# Redesigning a minibinder against a HicB-like antitoxin

The target is a HicB-like antitoxin domain-containing protein from the Patescibacteria group.

Target sequence: MKRNVSLPVFIIKEQNYFVAYTPALDFAATGDSVESAKKSFSEAVNIFLDEIEEKGTLEEVLQEFGWQKINNTLKPPEVVSQTKETIKIPSFV

Starting binder: MVRFVIDNEDYIAVAGRSRSGRYRYVLLEYPDGRVRLAVFAADDADPDFESLVDIALRFAPFRDVDIGLSIVERLAER

Predicted complex (target, then binder):
């Protein structure tokens, strides 16, 4: 039985490509545009989840990432806040 | 579709592109059994093997080579 789950996904621009990353699984995929990075992410992450389910390790693997079983449903960690923080780095930059 | 293997002292790499040509991939398997994966979807770009290895090194490794291989094998059919 398939379940729909929403994951937080960050799109990060690197020098030559885009990264789609989720902290919920520590999983990333890339592409040459925002849309292609999202496409490869969706394809790869769904394969990953299908394989750990088929292997019988779905609950174990997700709980290692901080997912919790609530009412017989696995729930991802909730992103409760996102902020930008100012930090100082070495001035050579 | 072209799939190839590179074996060296640091890792074994399985790399290639998917059947549609849209996806590129590299899976690096280390002696301790950990694997690193890069998946890249392209409309125009054609990253070479070295670029895909650099991408794979950016991300956290999987602990299970069988899962990494399954991802590559199923992605290759896309």
């Amino acid at each position: 039985m398939k379940r729909n789950v929403s994951l937080p996904v960050f799109i990060i621009k690197e020098q030559n490509y885009f990264v789609a990353y989720t902290p919920a699984l520590d999983f990333a995929a890339t592409g040459d545009s925002v849309e292609s990075a999202k496409k490869s992410f969706s394809e790869a992450v769904n394969i990953f989840l299908d394989e750990i389910e088929e292997k019988g390790t779905l609950e174990e693997v997700l709980q290692e990432f901080g997912w919790q079983k609530i009412n017989n449903t696995l729930k991802p960690p909730e992103v409760v806040s996102q902020t930008k923080e100012t930090i100082k780095i070495p001035s050579f930059v | 579709m072209v799939r190839f293997v590179i074996d060296n002292e640091d890792y074994i790499a399985v790399a290639g592109r998917s059947r549609s040509g849209r996806y590129r991939y590299v899976l690096l398997e280390y002696p301790d059994g950990r694997v690193r994966l890069a998946v890249f979807a392209a409309d125009d770009a054609d990253p070479d093997f070295e670029s895909l290895v650099d991408i794979a090194l950016r991300f956290a490794p999987f602990r299970d080579v069988d899962i990494g291989l399954s991802i590559v094998e199923r992605l290759a059919e896309r």

All structures and binding changes here are computed predictions, not experimental observations.

## Round 1

The predicted interaction between the target and the F62M/L75F variant suffers. In a binder loop, M62 keeps target F48 but loses F27. On helix 2, F75 spreads from target I47 onto E43 and A44, while binder V39 loses A44. The starting design remains the baseline, meaning the best so far.

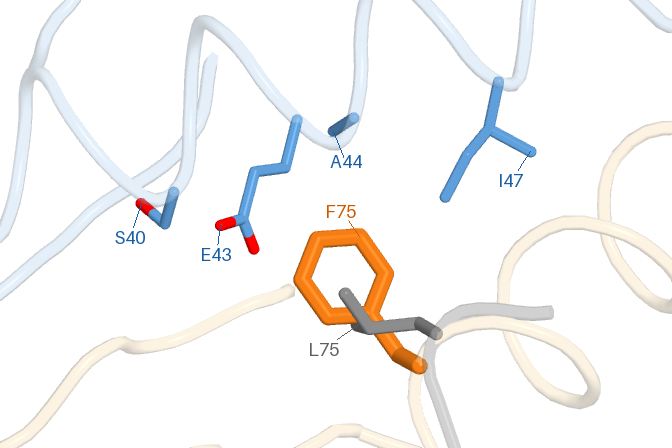
L75F near target E43, A44 and I47, with the old side chain gray, the new one orange and target residues blue. Throughout, dashed lines are the polar contacts of just the one model drawn; the description keeps to bonds found in a majority of the models.

## Round 2

Looking at A42Q with L75W, the predicted verdict is strongly unfavorable. Binder A42 only grazes target D32, and L75 rests on target I47. Tryptophan may be too bulky there, but the variant cannot be placed reliably enough to tell.

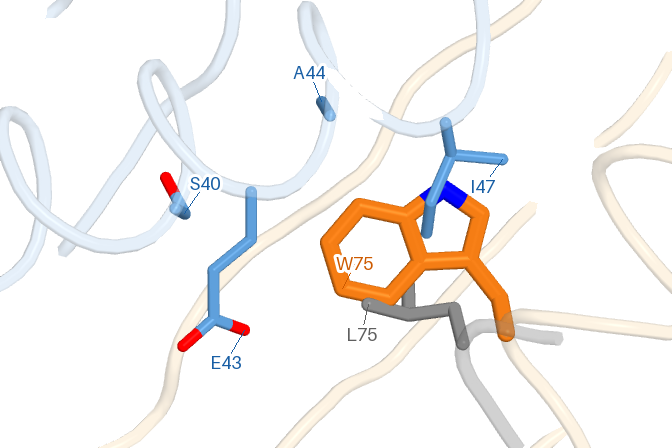
L75W beside target S40, E43, A44 and I47.

## Round 3

Two changes are made to the binder, Y23H and D43S, and the predicted outcome is a steep decline. Y23, on strand 3, lies against target K39, S40 and E43, while loop residue D43 sits by target D32. A smaller ring could cover that target helix less well, though the variant's position is uncertain.

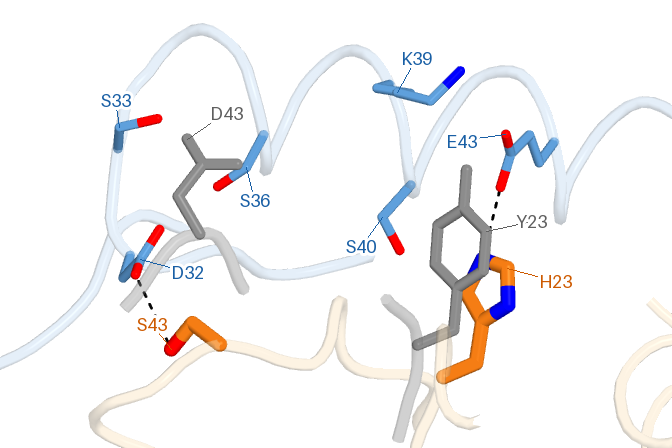
Y23H and D43S with target D32, S36, K39, S40 and E43.

## Round 4

With Y23E and S70P, predicted binding weakens sharply. No dependable complex emerges, and both replacements are suspect. Glutamate puts a negative charge near target E43, while proline removes the serine's hydrogen bond to target E51 and may distort helix 2.

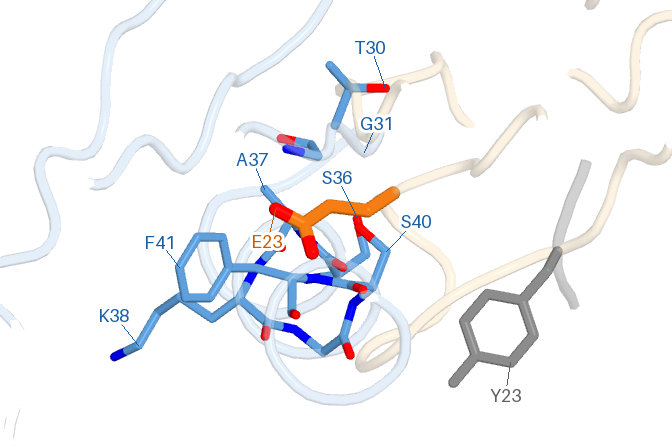
Y23E, laid onto the earlier design's pose, with target T30, S36, K39 and S40.

## Round 5

The modelled interaction with the A41Y/R74K variant benefits. On strand 4, Y41 preserves the backbone hydrogen bonds to target T30 and D32, loses one to S36, and extends its packing to K39. Tyrosine plausibly suits the hydrocarbon stem of that lysine. On helix 2, K74 keeps the salt bridge to target E51 but drops the one to D50. Both replacements enter the baseline.

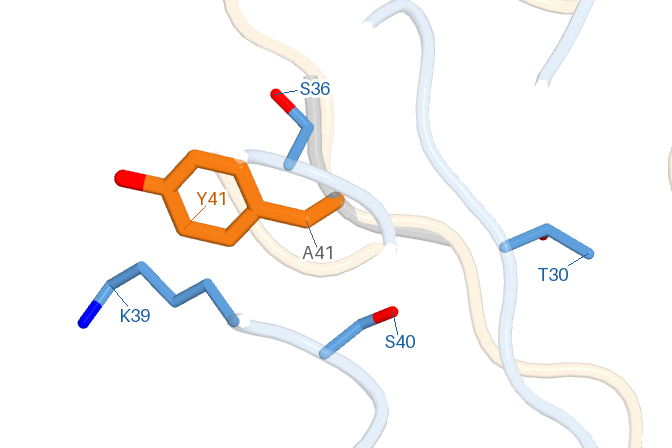
A41Y with target T30, S36, K39 and S40.

## Round 6

For Y23G with I55Q, the computed verdict is strongly unfavorable. Glycine removes the ring covering target S40 and E43, and glutamine puts a polar group where helix 1 meets target Y17. Either could cost hydrophobic packing, but the binding arrangement is unresolved.

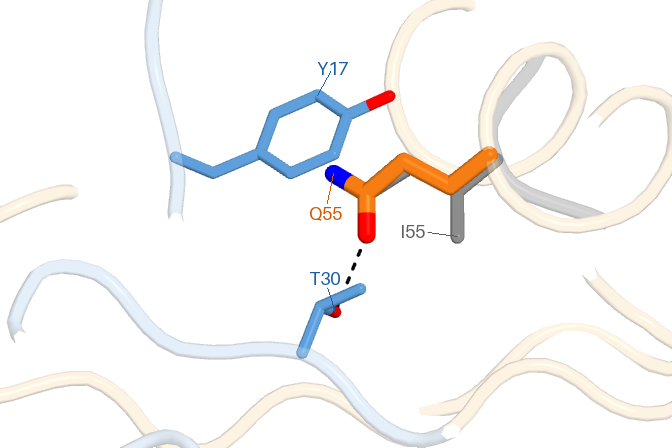
I55Q near target Y17 and T30.

## Round 7

The binder receives F40H and F59W, and the predicted outcome is essentially no change. On strand 4, H40 trades packing against target Y17 and D32 for hydrogen bonds to T30 and D32. On helix 1, W59 adds target I12 to the existing E14, Y17 and V19 contacts. A loss and a gain may cancel, and the baseline stays.

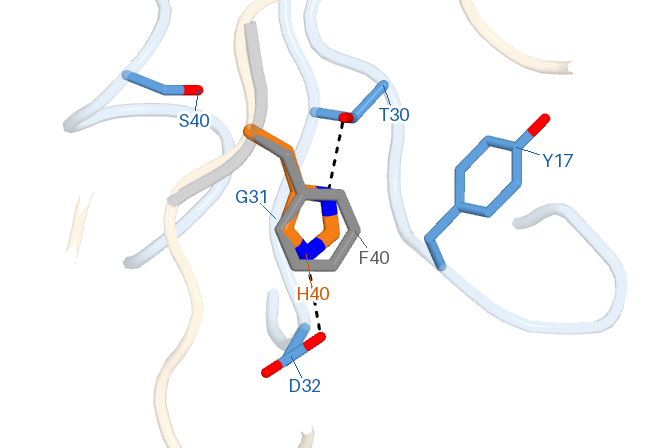
F40H with target Y17, T30, G31 and D32.

## Round 8

With D43E, predicted binding improves. Binder E43 keeps the hydrogen bonds to target D32 and S36, loses one to S33, and now packs against S36. The extra methylene probably gives a better fit, even though the negative charge remains near target D32. This replacement is carried forward.

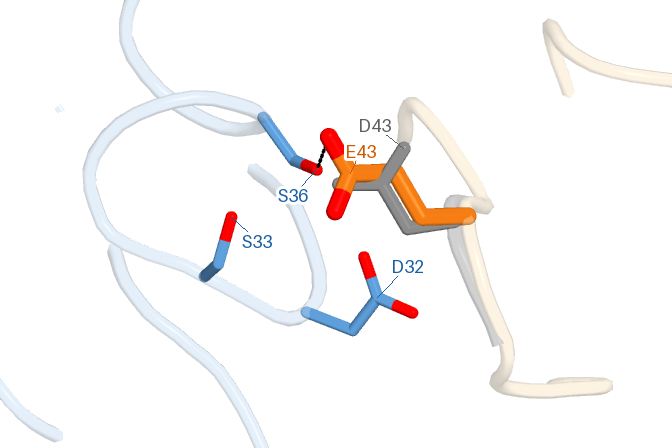
D43E beside target D32, S33 and S36.

## Round 9

The interaction with the F59W/R78Q variant is predicted to benefit. W59 leaves target Y17, gains I12 and A28, and hydrogen-bonds to E14. Tryptophan seems suited to this patch, offering both a broad face and an NH donor. At the binder's C-terminus, Q78 swaps a salt bridge with target E43 for a hydrogen bond and packing. Both join the baseline, though their separate contributions are unknown.

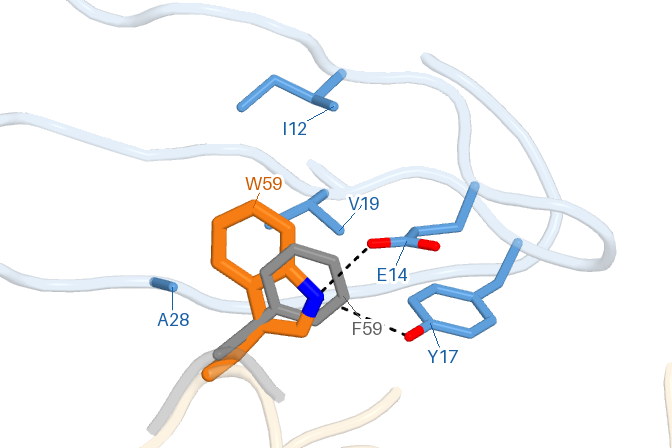
F59W among target I12, E14, Y17, V19 and A28.

## Round 10

Looking at I71L with K74Q, the modelled verdict is strongly unfavorable. Both helix 2 positions keep their partners: target I47 and F48 for L71, and I47 for Q74. Binder L75 slips off target E43, but the contacts hardly explain so large a drop.

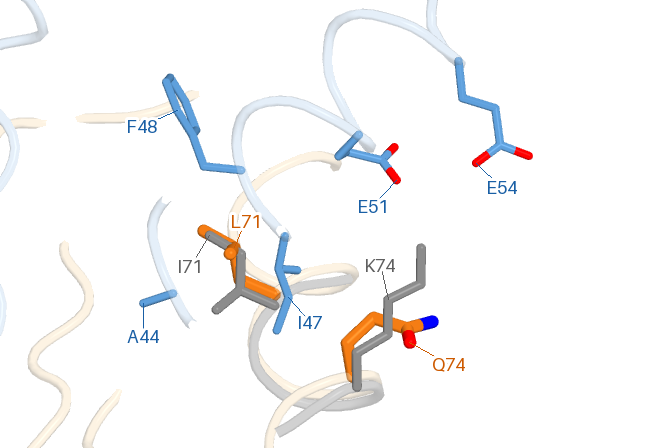
I71L and K74Q with target I47, F48, E51 and E54.

## Round 11

The replacements are I55Y and K74W, and the expected outcome is a severe decline. The original side chains rest on target Y17 and I47, respectively. Two large rings may crowd these sites, although there is no trustworthy structure to confirm it.

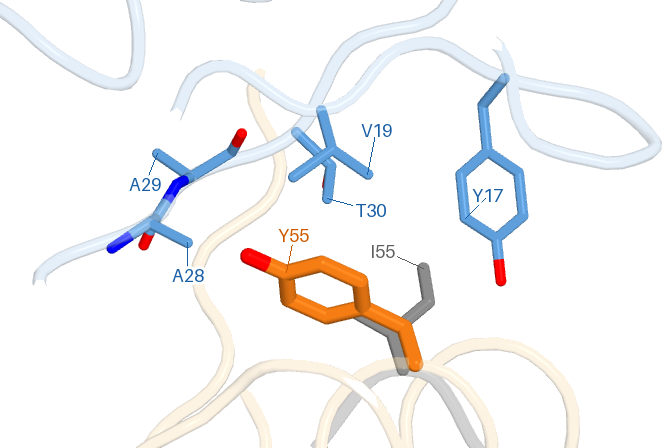
I55Y near target Y17, V19, A28 and T30.

## Round 12

With Y41A and F49I, computed binding weakens. A41 keeps the backbone pairing and regains target S40, but cannot reach K39. Binder position 49, on helix 1, makes no lasting target contact with either side chain, so the missing tyrosine is the likelier cause.

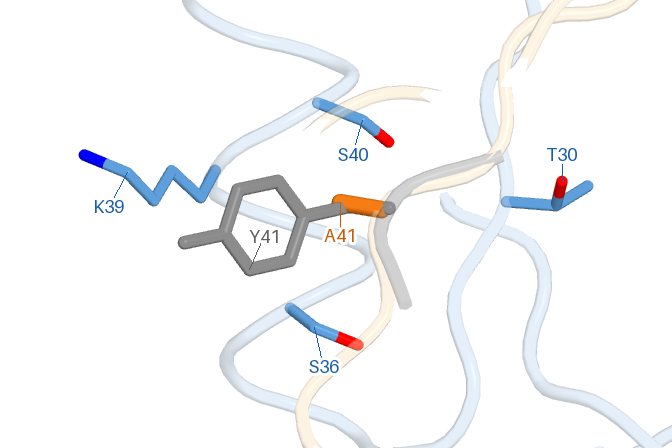
Y41A with target T30, S36, K39 and S40.

## Round 13

The predicted interaction with the F40Y/E43R variant suffers badly. Y40 touches the same target residues as phenylalanine. Binder R43 removes the like-charge pairing with target D32, yet forms no salt bridge and loses both the hydrogen bond and packing at S36. Fit against target S36 may matter more than charge.

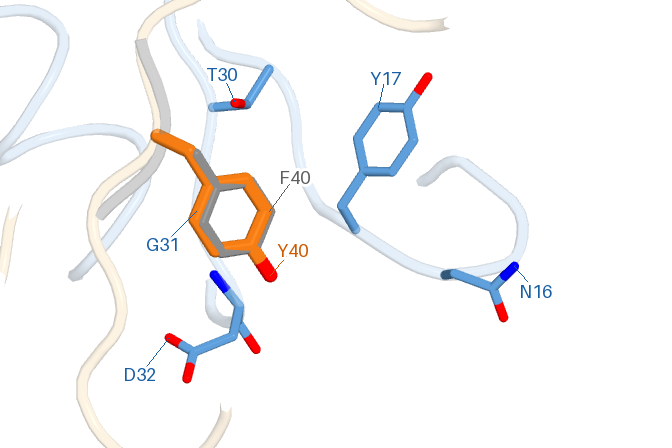
F40Y beside target Y17, T30, G31 and D32.

## Round 14

For Y41A with Q78R, the predicted verdict is strongly unfavorable. R78 restores the salt bridge to target E43 and touches I47, while A41 again loses target K39. The recovered charge pair apparently cannot make up for the ring.

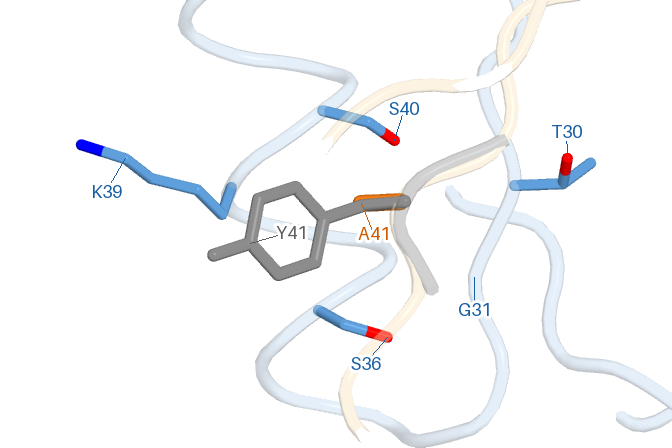
Y41A near target T30, G31, S36, K39 and S40.

## Round 15

The binder takes Y41W and I71L, and the modelled outcome is a large decline. W41 spreads onto target S40 and E43 but loses the backbone bond to D32, perhaps because its bulk disturbs the strand pairing. L71 retains target I47 and F48. Either replacement could be responsible.

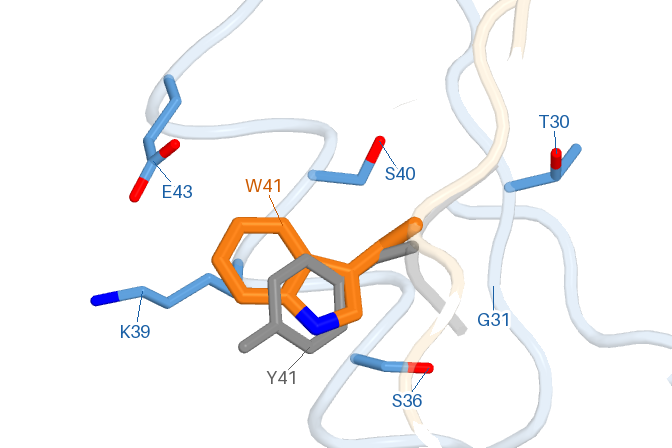
Y41W with target T30, S36, K39, S40 and E43.

## Round 16

With F40H alone, predicted binding weakens. Histidine hydrogen-bonds to target T30 but gives up packing on Y17 and D32, and binder A45 also loses D32. This site seems to prefer the larger, nonpolar ring, which supports the idea that W59 offset a loss in round 7.

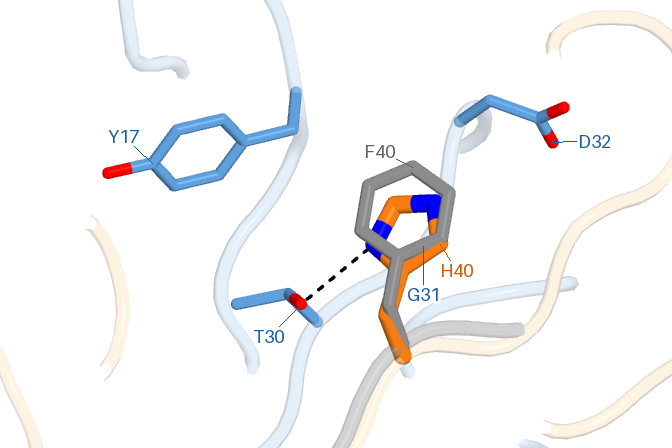
F40H against target Y17, T30, G31 and D32.

## Round 17

The computed interaction with the single Y41A variant suffers heavily. Backbone pairing survives, but packing on target K39 disappears and binder R22 now lies near that like charge. This isolates the tyrosine's value, probably as cover for the target helix. Why the drop is milder alongside F49I is unclear.

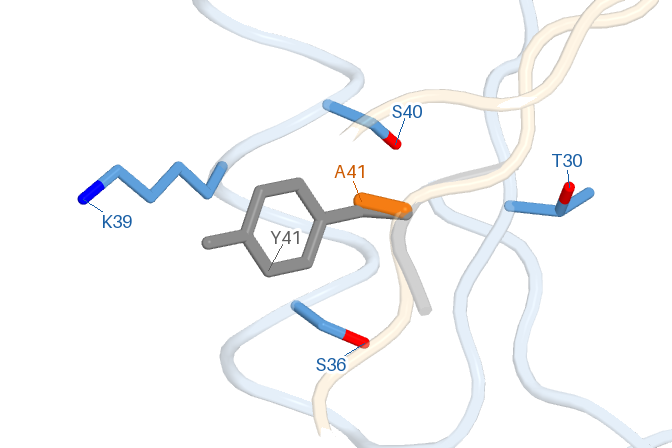
Y41A beside target T30, S36, K39 and S40.

## Round 18

Looking at I71L alone, the predicted verdict is strongly unfavorable. Leucine still touches target I47 and F48, but binder L75 and Q78 both lose target E43. Isoleucine's branching may seat helix 2 in a way leucine cannot. This replacement could by itself account for the declines in rounds 10 and 15.

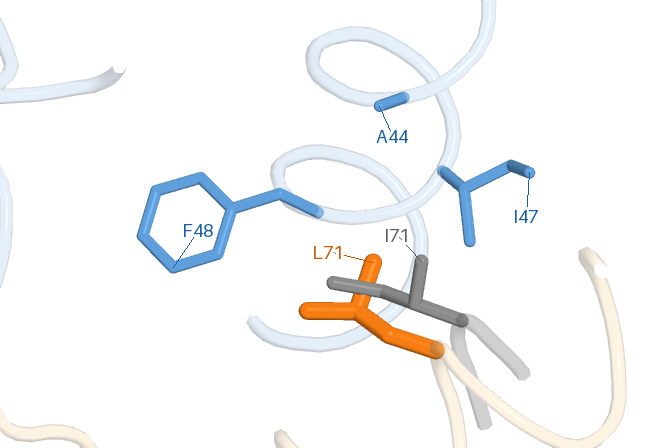
I71L with target A44, I47 and F48.

## Round 19

The changes are D64N and I67T, and the predicted outcome is a sharp decline. In the loop before helix 2, neutral N64 loses the salt bridge to target K55. The smaller, more polar T67 keeps target F48 but loses I52. Both losses plausibly contribute.

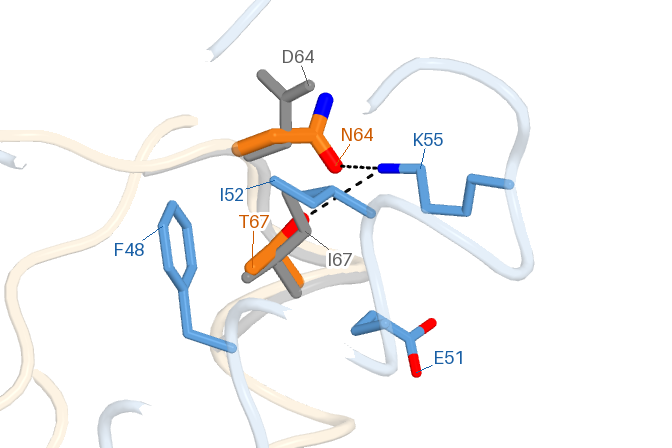
D64N and I67T near target F48, E51, I52 and K55.

## The resulting design

The best design is the round 9 baseline, carrying A41Y, D43E, F59W, R74K and R78Q. It has a confidently modelled interface and is predicted to bind far better than the starting binder.

Final binder: MVRFVIDNEDYIAVAGRSRSGRYRYVLLEYPDGRVRLAVFYAEDADPDFESLVDIALRWAPFRDVDIGLSIVEKLAEQ

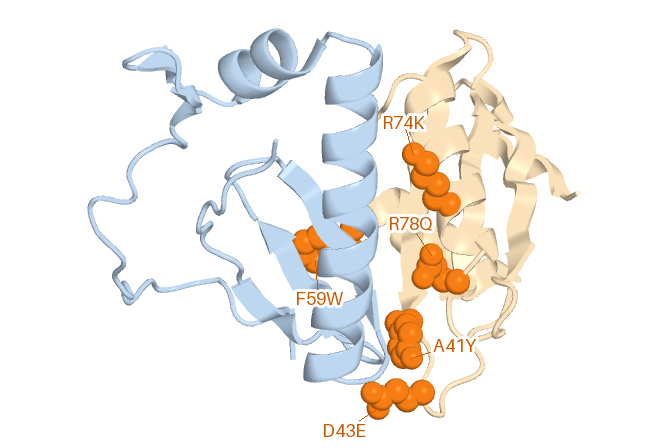
The final complex, with the target pale blue, the binder pale orange and the changed side chains as orange spheres.

## What this target wants

The predictions favor a binder strand paired with the target backbone at T30 and D32, through binder positions 39 and 41. Aromatic side chains flank that pairing: F40 against target Y17, Y41 against S36 and K39, and Y23 against S40 and E43. Glutamate at binder position 43 suits target S36 despite the nearby negative charge.

On helix 1, the favored design has W59 over target I12, V19 and A28, with a hydrogen bond to E14, and I55 against Y17. Helix 2 covers target I47, F48 and I52 with aliphatic side chains at 67, 71 and 75, and isoleucine is specifically preferred to leucine at 71. Polar contacts border this patch: binder D64 with target K55, S70 with E51, and Q78 with E43.

The clearest replacements to avoid are F40H, Y41A and I71L, each predicted to weaken binding on its own. Replacing Y23 or I55, enlarging 74 or 75 to an aromatic, and removing the charge at 64 also look unfavorable, though these appear only in pairs. Extra bulk or an added salt bridge does not guarantee better predicted binding.